# Side-chain swaps in a minibinder against a PrcB C-terminal domain-containing protein

The target was a PrcB C-terminal domain-containing protein from Flavobacteriaceae.

Target sequence: MKKIVVCFLLVLNFGCTDNDDNELSPEPFTPVAITPTLIGKNNLNGSEGISQQTTVITNETDWNTFKNEIDSYYQPFGINYTEDYFSETTIDFTSYTVIVIFDQVYGNGGHTIDITDITEYEETIIVTVENLQTGNATSIMTQPYHIVKIPLAAKPIVFE

Starting binder sequence: QQQQQQAMKKMLEELKEMFKEIKKLSKNPEEEQEIRNEIINVFLYFFGDEYKKLAKEKKEKSQ

Backbone model:
């Protein structure tokens, strides 16, 4: 029967559409791990006036403003804080992006705030932030921080 | 009030010299910072409000 043969041939022809669908699909993006370079990871004393934050710094002016917030606090003590405790104080923002993480102020020591993963996805870079150490039996004010640089970020950075 | 501000400034000059010596004697930056934080916390117990005002002034002038 002519209609049955045509239906069979149409089924065979539609089986070839899998190739066309695959060619129209966007290329899948494979997530890429980003290895940060440590700038500083320690605790402030909580009176420096640094807010809890997850901040992306992309230029020298904002970087110098941030450093001065800390350094001006320590100047009356005769301490050059960022010079003494940061591995780098001058950053080439044509090649790097800086990520600044400050936690809340705690009433005890032994806290850390930790960048545990940085992964580039199709539309974003995701920075995972955790507290790997959650305090000890001391009675001192502390504010943990974690500051890194990464290769210049071309995508929005999102914290989780 | 005036006596406490004077006492604070005098203590700050003493602390500057102490921190210089701690830096010379310390074997690693993390130990040095722990000692500094402990000393600063004691200082702030006595002078916290006065110091906070001074540090805010320094930050504004440096911008």
């Amino acid at each position: 029967m002519k209609k049955i043969v045509v239906c069979f041939l149409l089924v065979l022809n539609f089986g070839c559409t899998d190739n066309d669908d695959n060619e129209l699909s966007p290329e899948p993006f494979t997530p890429v791990a980003i290895t940060p370079t440590l700038i500083g990871k320690n605790n402030l004393n909580g009176s420096e006036g640094i807010s809890q934050q997850t901040t992306v710094i992309t230029n020298e002016t904002d970087w110098n403003t941030f450093k001065n917030e800390i350094d001006s606090y320590y100047q009356p003590f005769g301490i050059n804080y960022t010079e003494d405790y940061f591995s780098e104080t001058t950053i080439d923002f044509t090649s790097y992006t800086v990520i600044v993480i400050f936690d809340q102020v705690y009433g005890n020591g032994g806290h850390t705030i930790d960048i545990t993963d940085i992964t580039e996805y199709e539309e974003t870079i995701i920075v995972t932030v955790e507290n790997l150490q959650t305090g000890n039996a001391t009675s001192i004010m502390t504010q943990p921080y974690h500051i890194v640089k990464i290769p210049l970020a071309a995508k929005p950075i999102v914290f989780e | 009030q005036q006596q406490q501000q004077q006492a604070m400034k005098k203590m700050l000059e003493e602390l500057k010299e102490m921190f210089k010596e701690i830096k010379k004697l310390s074997k690693n930056p993390e130990e040095e910072q722990e000692i500094r934080n402990e000393i600063i916390n004691v200082f702030l117990y006595f002078f916290g409000d006065e110091y906070k005002k001074l540090a805010k002034e320094k930050k504004e002038k440096s911008q």

All structures and binding effects described here were predicted by computation, and none was measured at the bench.

## Helix 1 and the two ends of helix 2

With E14K, the binder was predicted to bind the target less avidly. Neither the original Glu14, in the binder's helix 1, nor the lysine made lasting contact with the target, so the contacts did not explain the loss. The starting sequence remained the working design.

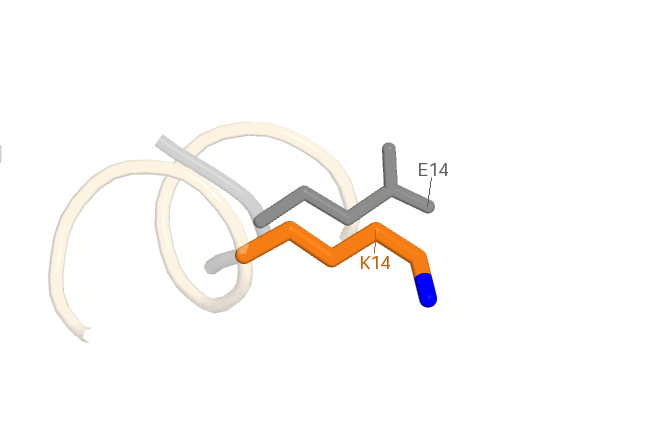
The E14K swap, with the old side chain gray and the new one orange; target residues, blue in these close-ups, are here too distant to be drawn. In every panel, a dashed line is a polar contact in that particular model; some don't hold up in repeat predictions, and the text doesn't count them.

Following Q33L and A55L, both in helix 2, predicted binding was enhanced, and this variant became the working design. The binder's Gln33 had hydrogen-bonded to the target's Asn42, Tyr81 and Asn43 backbone while resting against Asn42, Tyr81 and Tyr85. Leucine gave up the hydrogen bonds but stayed against Asn42 and Tyr85. Farther along the binder, Ala55 had only grazed the target's Tyr73, whereas Leu55 reached both that ring and Pro76. Burying more nonpolar surface probably outweighed the lost bonds, though I could not credit either swap alone.

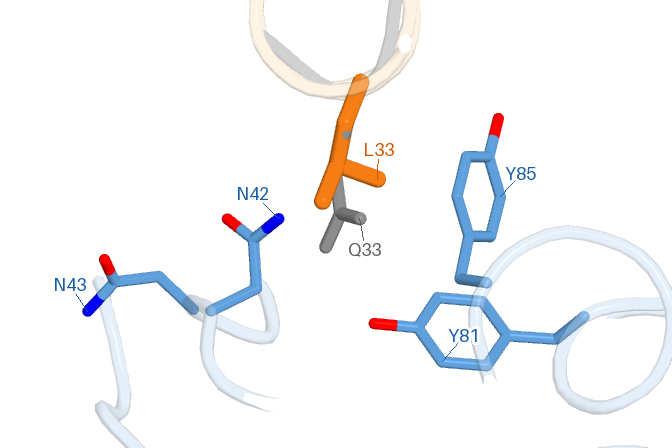
The Q33L swap beside the target's Asn42, Asn43, Tyr81 and Tyr85.

## Around the target's Pro76 and Phe77, and along helix 2

In the L54R variant, the binder's modelled hold on the target was weaker, and the swap was dropped. Arginine still lay against the target's Pro76, as leucine had, but the binder's Leu55 and Lys58 both lost touch with that proline. A long, charged side chain may have unsettled the packing around the nonpolar ring.

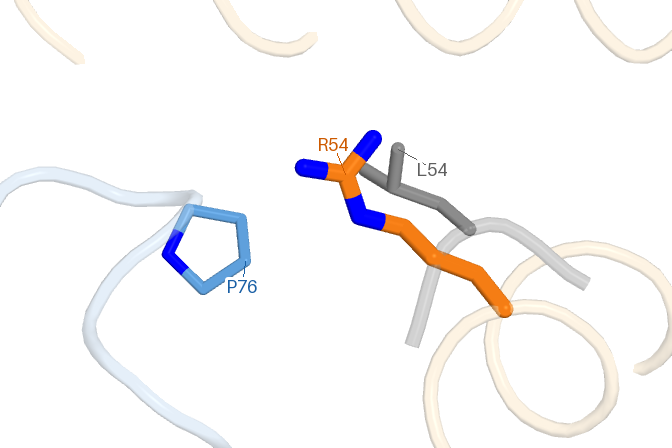
The L54R swap next to the target's Pro76.

The E38K variant was computed to bind the target about equally well, so the working design stood. Neither glutamate nor lysine at this helix 2 position engaged the target consistently, which fitted the indifference to a reversed charge.

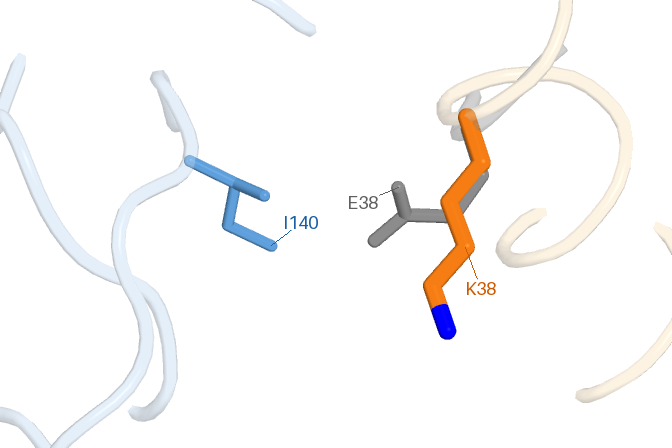
The E38K swap, with the target's Ile140.

I'd call K16E with Y51K a heavy loser for predicted binding, and neither swap was kept. The binder's Lys16 had lain along the target's Phe77 and Gly78. Its Tyr51 had nestled among the target's Tyr73, Pro76 and Phe77, with a hydrogen bond to the Tyr73 backbone. The variant could not be placed reliably on the target, leaving no new contacts to read. I suspected the cost of replacing an aromatic ring with a charge amid nonpolar neighbours, but the reversal at position 16 could also have contributed.

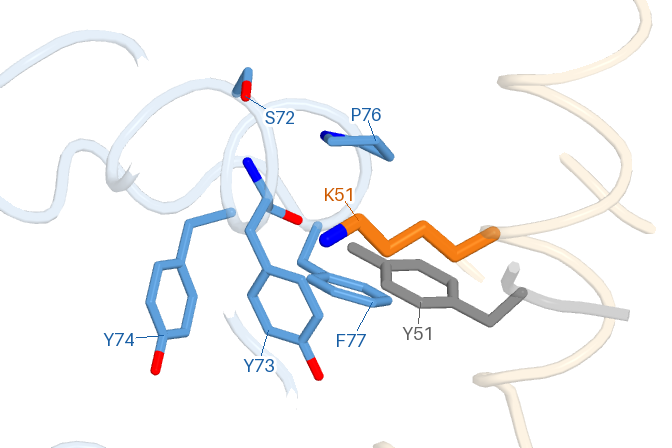
The Y51K swap among the target's Tyr73, Tyr74, Pro76 and Phe77.

With L54F, L55W and K58N, the binder was expected to bind far less avidly, and the variant was set aside. The binder's Leu54, Leu55 and Lys58 had all touched the target's Pro76, and the lysine had also hydrogen-bonded to Gln75. Of the replacements, only Trp55 held on to Pro76, while Phe54 and Asn58 found no stable partner. Binder positions 51 and 55 also stopped packing against the target's Tyr73. The larger rings may have fitted poorly, and asparagine was perhaps too short to stand in for lysine.

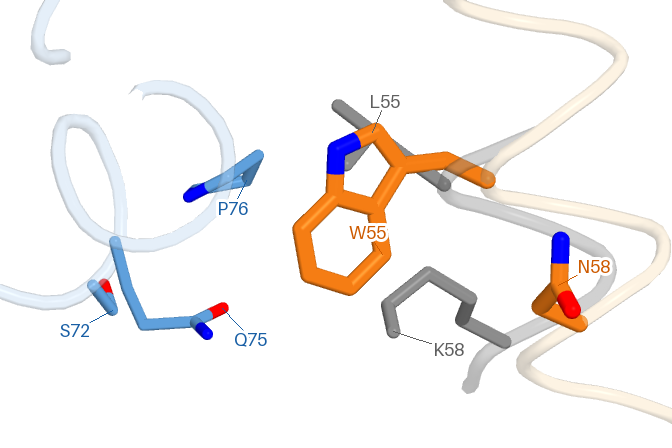
The L55W and K58N swaps near the target's Ser72, Gln75 and Pro76, with the old binder superposed on the new pose.

Following L12F, F19N and K58Q, predicted binding was sharply reduced, and the working design stayed as it was. The binder's Leu12 had covered the target's Pro76 and Phe77, its Phe19 had met Phe77 and Ile79, and its Lys58 had reached Gln75 and Pro76. No trustworthy arrangement of the complex emerged after the swaps. Crowding at position 12 and the loss of a hydrophobic ring at position 19 were both plausible causes, but neither could be separated from the change at position 58.

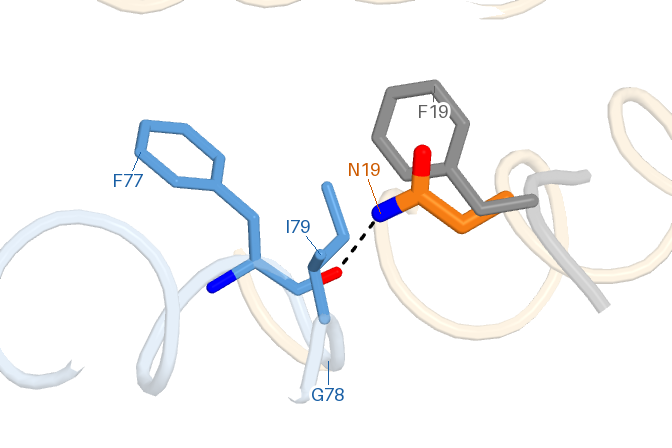
The F19N swap opposite the target's Phe77, Gly78 and Ile79.

## From the target's Tyr73 to Asp84 and Tyr85

In the R36E variant, the binder's predicted hold on the target was stronger, and the swap entered the working design. Arg36, in the binder's helix 2, had leaned on the target's Ile79 and Tyr85 and hydrogen-bonded to the tyrosine. Glutamate kept the Ile79 contact and a hydrogen bond to Tyr85, whose hydroxyl can donate as well as accept, but lost the packing against that residue. The shorter side chain or its opposite charge may have suited the site better, although no new contact accounted for the gain.

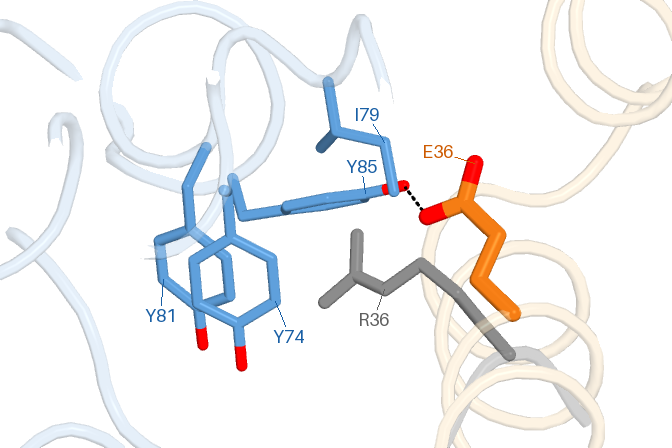
The R36E swap with the target's Tyr74, Ile79, Tyr81 and Tyr85.

The Y51M variant bound the target worse in the prediction, so tyrosine stayed. Methionine preserved the contacts with the target's Pro76 and Phe77, but lost both the packing against Tyr73 and the hydrogen bond to its backbone. The binder's Lys58 also came away from Pro76. I inferred that hydrophobic bulk did only part of the job here, and that tyrosine's broad ring and hydroxyl did the rest.

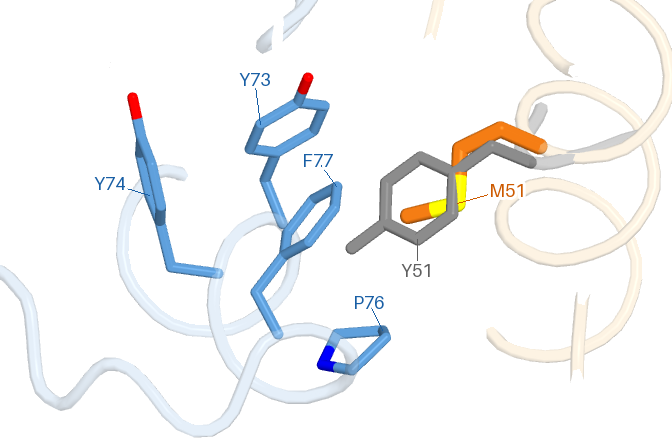
The Y51M swap beside the target's Tyr73, Tyr74, Pro76 and Phe77.

I'd call L12E a loser by a wide margin for modelled binding, and it went no further. The binder's Leu12 had sat against the target's Pro76 and Phe77, and with glutamate there the binder had no dependable position on the target. A carboxylate on that patch would have to shed water with no charged partner to compensate, which seemed the likely reason.

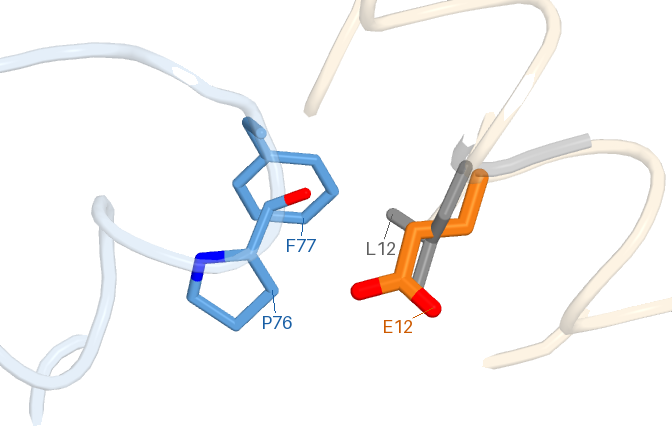
The L12E swap facing the target's Pro76 and Phe77.

With L33M, F43A and L55Y, the binder was predicted to bind much less avidly, and all three were discarded. Along the binder's helix 2, Leu33 had touched the target's Asn42 and Tyr85, Phe43 had met Phe77, and Leu55 had spanned Tyr73 and Pro76. The new complex was too uncertain to interpret. Cutting Phe43 back to alanine could have left a hollow beside Phe77, but this variant did not isolate that effect.

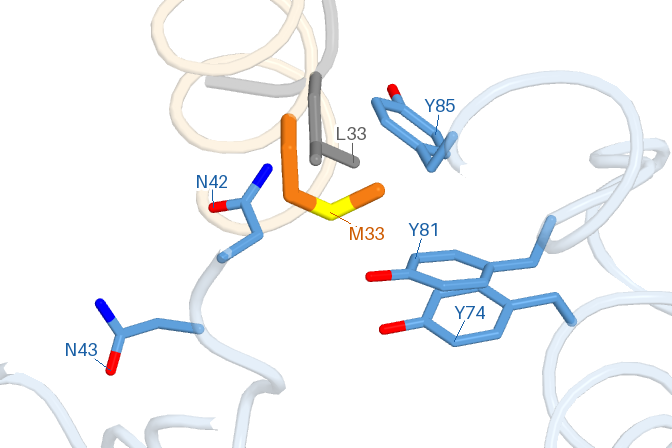
The L33M swap near the target's Asn42, Asn43, Tyr74, Tyr81 and Tyr85.

## The C-terminal ends of the binder's helices

Following K59H, computed binding was essentially unaltered, and the working design kept its lysine. Neither side chain at this position late in helix 2 made persistent contact with the target, so there was apparently little to gain or lose.

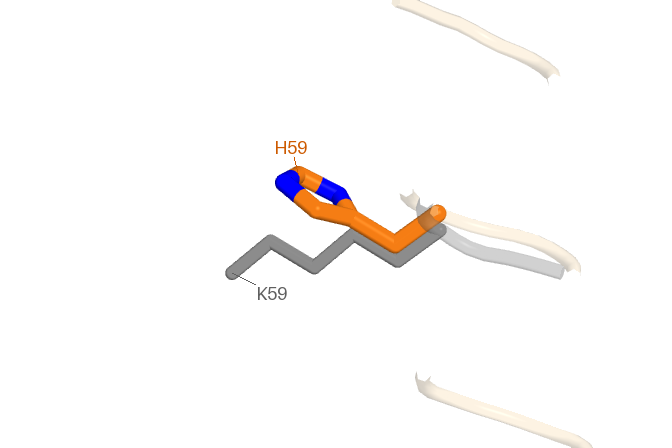
The K59H swap, with no target residue near enough to be drawn.

In the K23M variant, the binder's modelled hold on the target was far weaker, and the swap was rejected. Lys23, on the binder's helix 1, had formed a salt bridge with the target's Asp84. Methionine, similar in shape but uncharged, found no regular contact, and the binder shifted on the target. Its Glu32 moved away from Asp84 and lost its hydrogen bond and packing with the target's Tyr85. I read the salt bridge as an anchor that helped set the position of the whole binder.

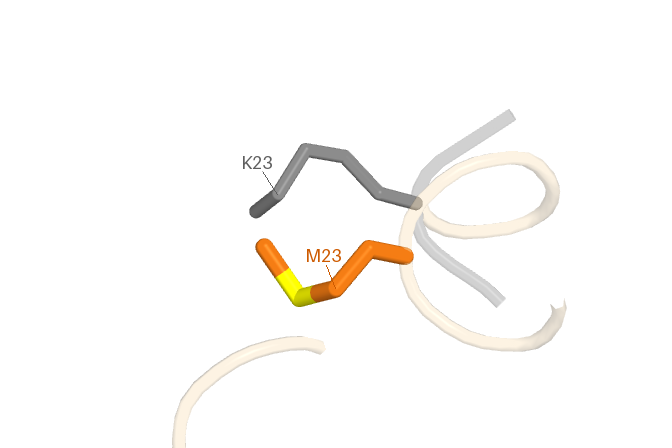
The K23M swap, with the old binder superposed on the new pose and no target residue close enough to be drawn.

## The target's Asn45–Ser47 loop and aromatic surface

The variant carrying L12V, L44N and K59H was predicted to bind the target better, and it became the working design. The binder's Leu44 had only brushed the target's Asn45, Ser47 and Tyr73, whereas Asn44 hydrogen-bonded to each, its amide being well suited to such polar partners. Val12 kept leucine's contacts with the target's Pro76 and Phe77, and His59 made no lasting contact.

Elsewhere, the binder's Lys16 gained packing against the target's Gly78, its Ile40 met Tyr73, and its Asn37 hydrogen-bonded to the Asn43 backbone, while its Leu54 left Pro76. Since K59H alone had been neutral, L44N looked the likeliest source of the gain, though L12V could have shared in it.

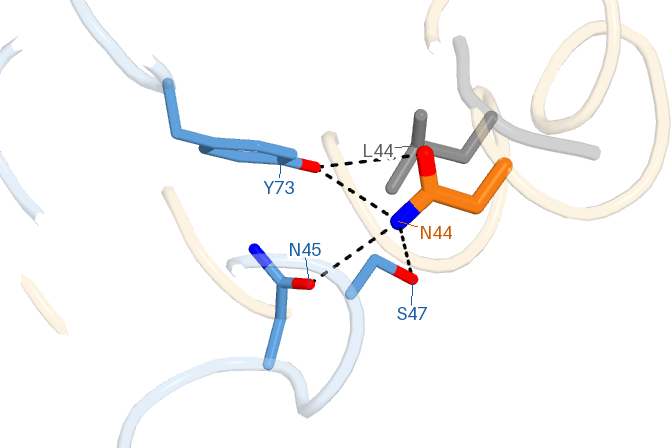
The L44N swap with the target's Asn45, Ser47 and Tyr73.

I'd call V12T with E32R neutral for predicted binding, and the pair was not carried forward. Threonine, close to valine in shape, still rested on the target's Pro76 and Phe77. Arginine at binder position 32 removed the like-charge pairing with the target's Asp84 and kept a hydrogen bond to Tyr85, but it formed no salt bridge and lost the packing against that tyrosine. Gains and losses may have cancelled, or both swaps may have mattered little.

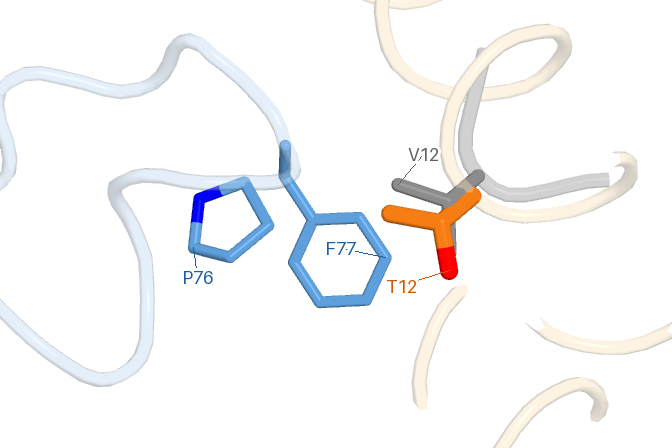
The V12T swap against the target's Pro76 and Phe77.

With E36K and L55N, the binder was expected to bind less avidly, and the working design was retained. Like the glutamate before it, the binder's Lys36 touched the target's Ile79 and hydrogen-bonded to Tyr85. Asn55, however, only skimmed the target's Ser72 and Tyr73, where leucine had settled against Tyr73 and Pro76. The binder's Ile40 also lost Tyr73, and its Lys58 traded Pro76 for a hydrogen bond to Gln75. Its Glu32 no longer sat near the target's Asp84, yet that did not rescue the variant. Thinner nonpolar packing was a plausible cause, although the earlier gain from R36E suggested that a positive charge at position 36 could also have hurt.

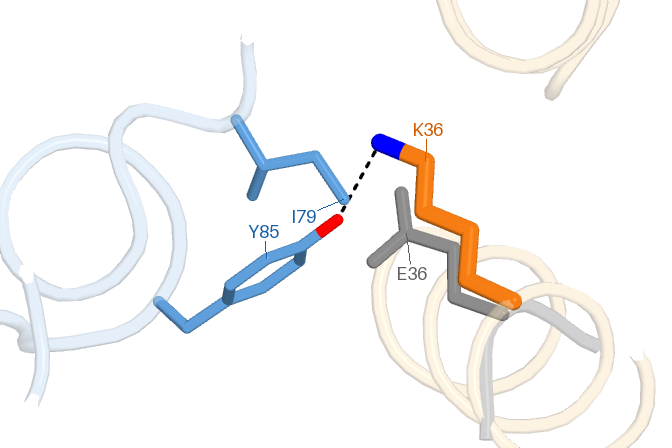
The E36K swap beside the target's Ile79 and Tyr85.

## The interface as a whole

The best design carried L12V, Q33L, R36E, L44N, A55L and K59H. It was predicted to bind far better than the starting binder, and its interface was modelled with confidence.

Final binder sequence: QQQQQQAMKKMVEELKEMFKEIKKLSKNPEEELEIENEIINVFNYFFGDEYKKLLKEKHEKSQ

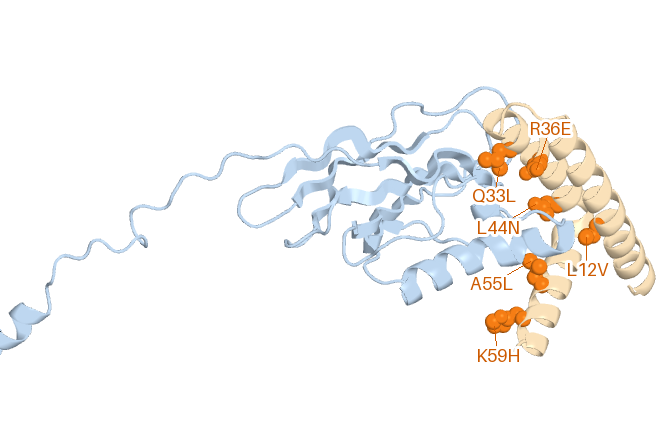
The final complex, with the target pale blue, the binder pale orange and the side chains that differ from the start shown as orange spheres.

The predictions favored a binder that covered the target's Tyr73, Pro76, Phe77 and Ile79 with well-fitting, largely nonpolar side chains. Binder residues Leu15, Phe19, Ile40 and Phe43 supplied much of that cover, although none was varied alone. Tyrosine did better than methionine at position 51, and leucine served at 54 and 55. Position 12 accepted leucine, valine or threonine, but not glutamate. Variants that brought new charges to this patch, or combined larger rings with the loss of existing contacts, fared worse.

Around that patch, the predictions favored lysine at binder position 23 to pair with the target's Asp84, and glutamate over arginine at 36, beside Ile79 and Tyr85. Leucine at 33, against the target's Asn42 and Tyr85, and asparagine at 44, facing Asn45, Ser47 and Tyr73, were also favored, though only in combination with other swaps. Changes at binder positions 14, 38 and 59 offered no predicted benefit on their own. The single swaps most clearly to avoid were those that put an acid at position 12 or took the positive charge from position 23.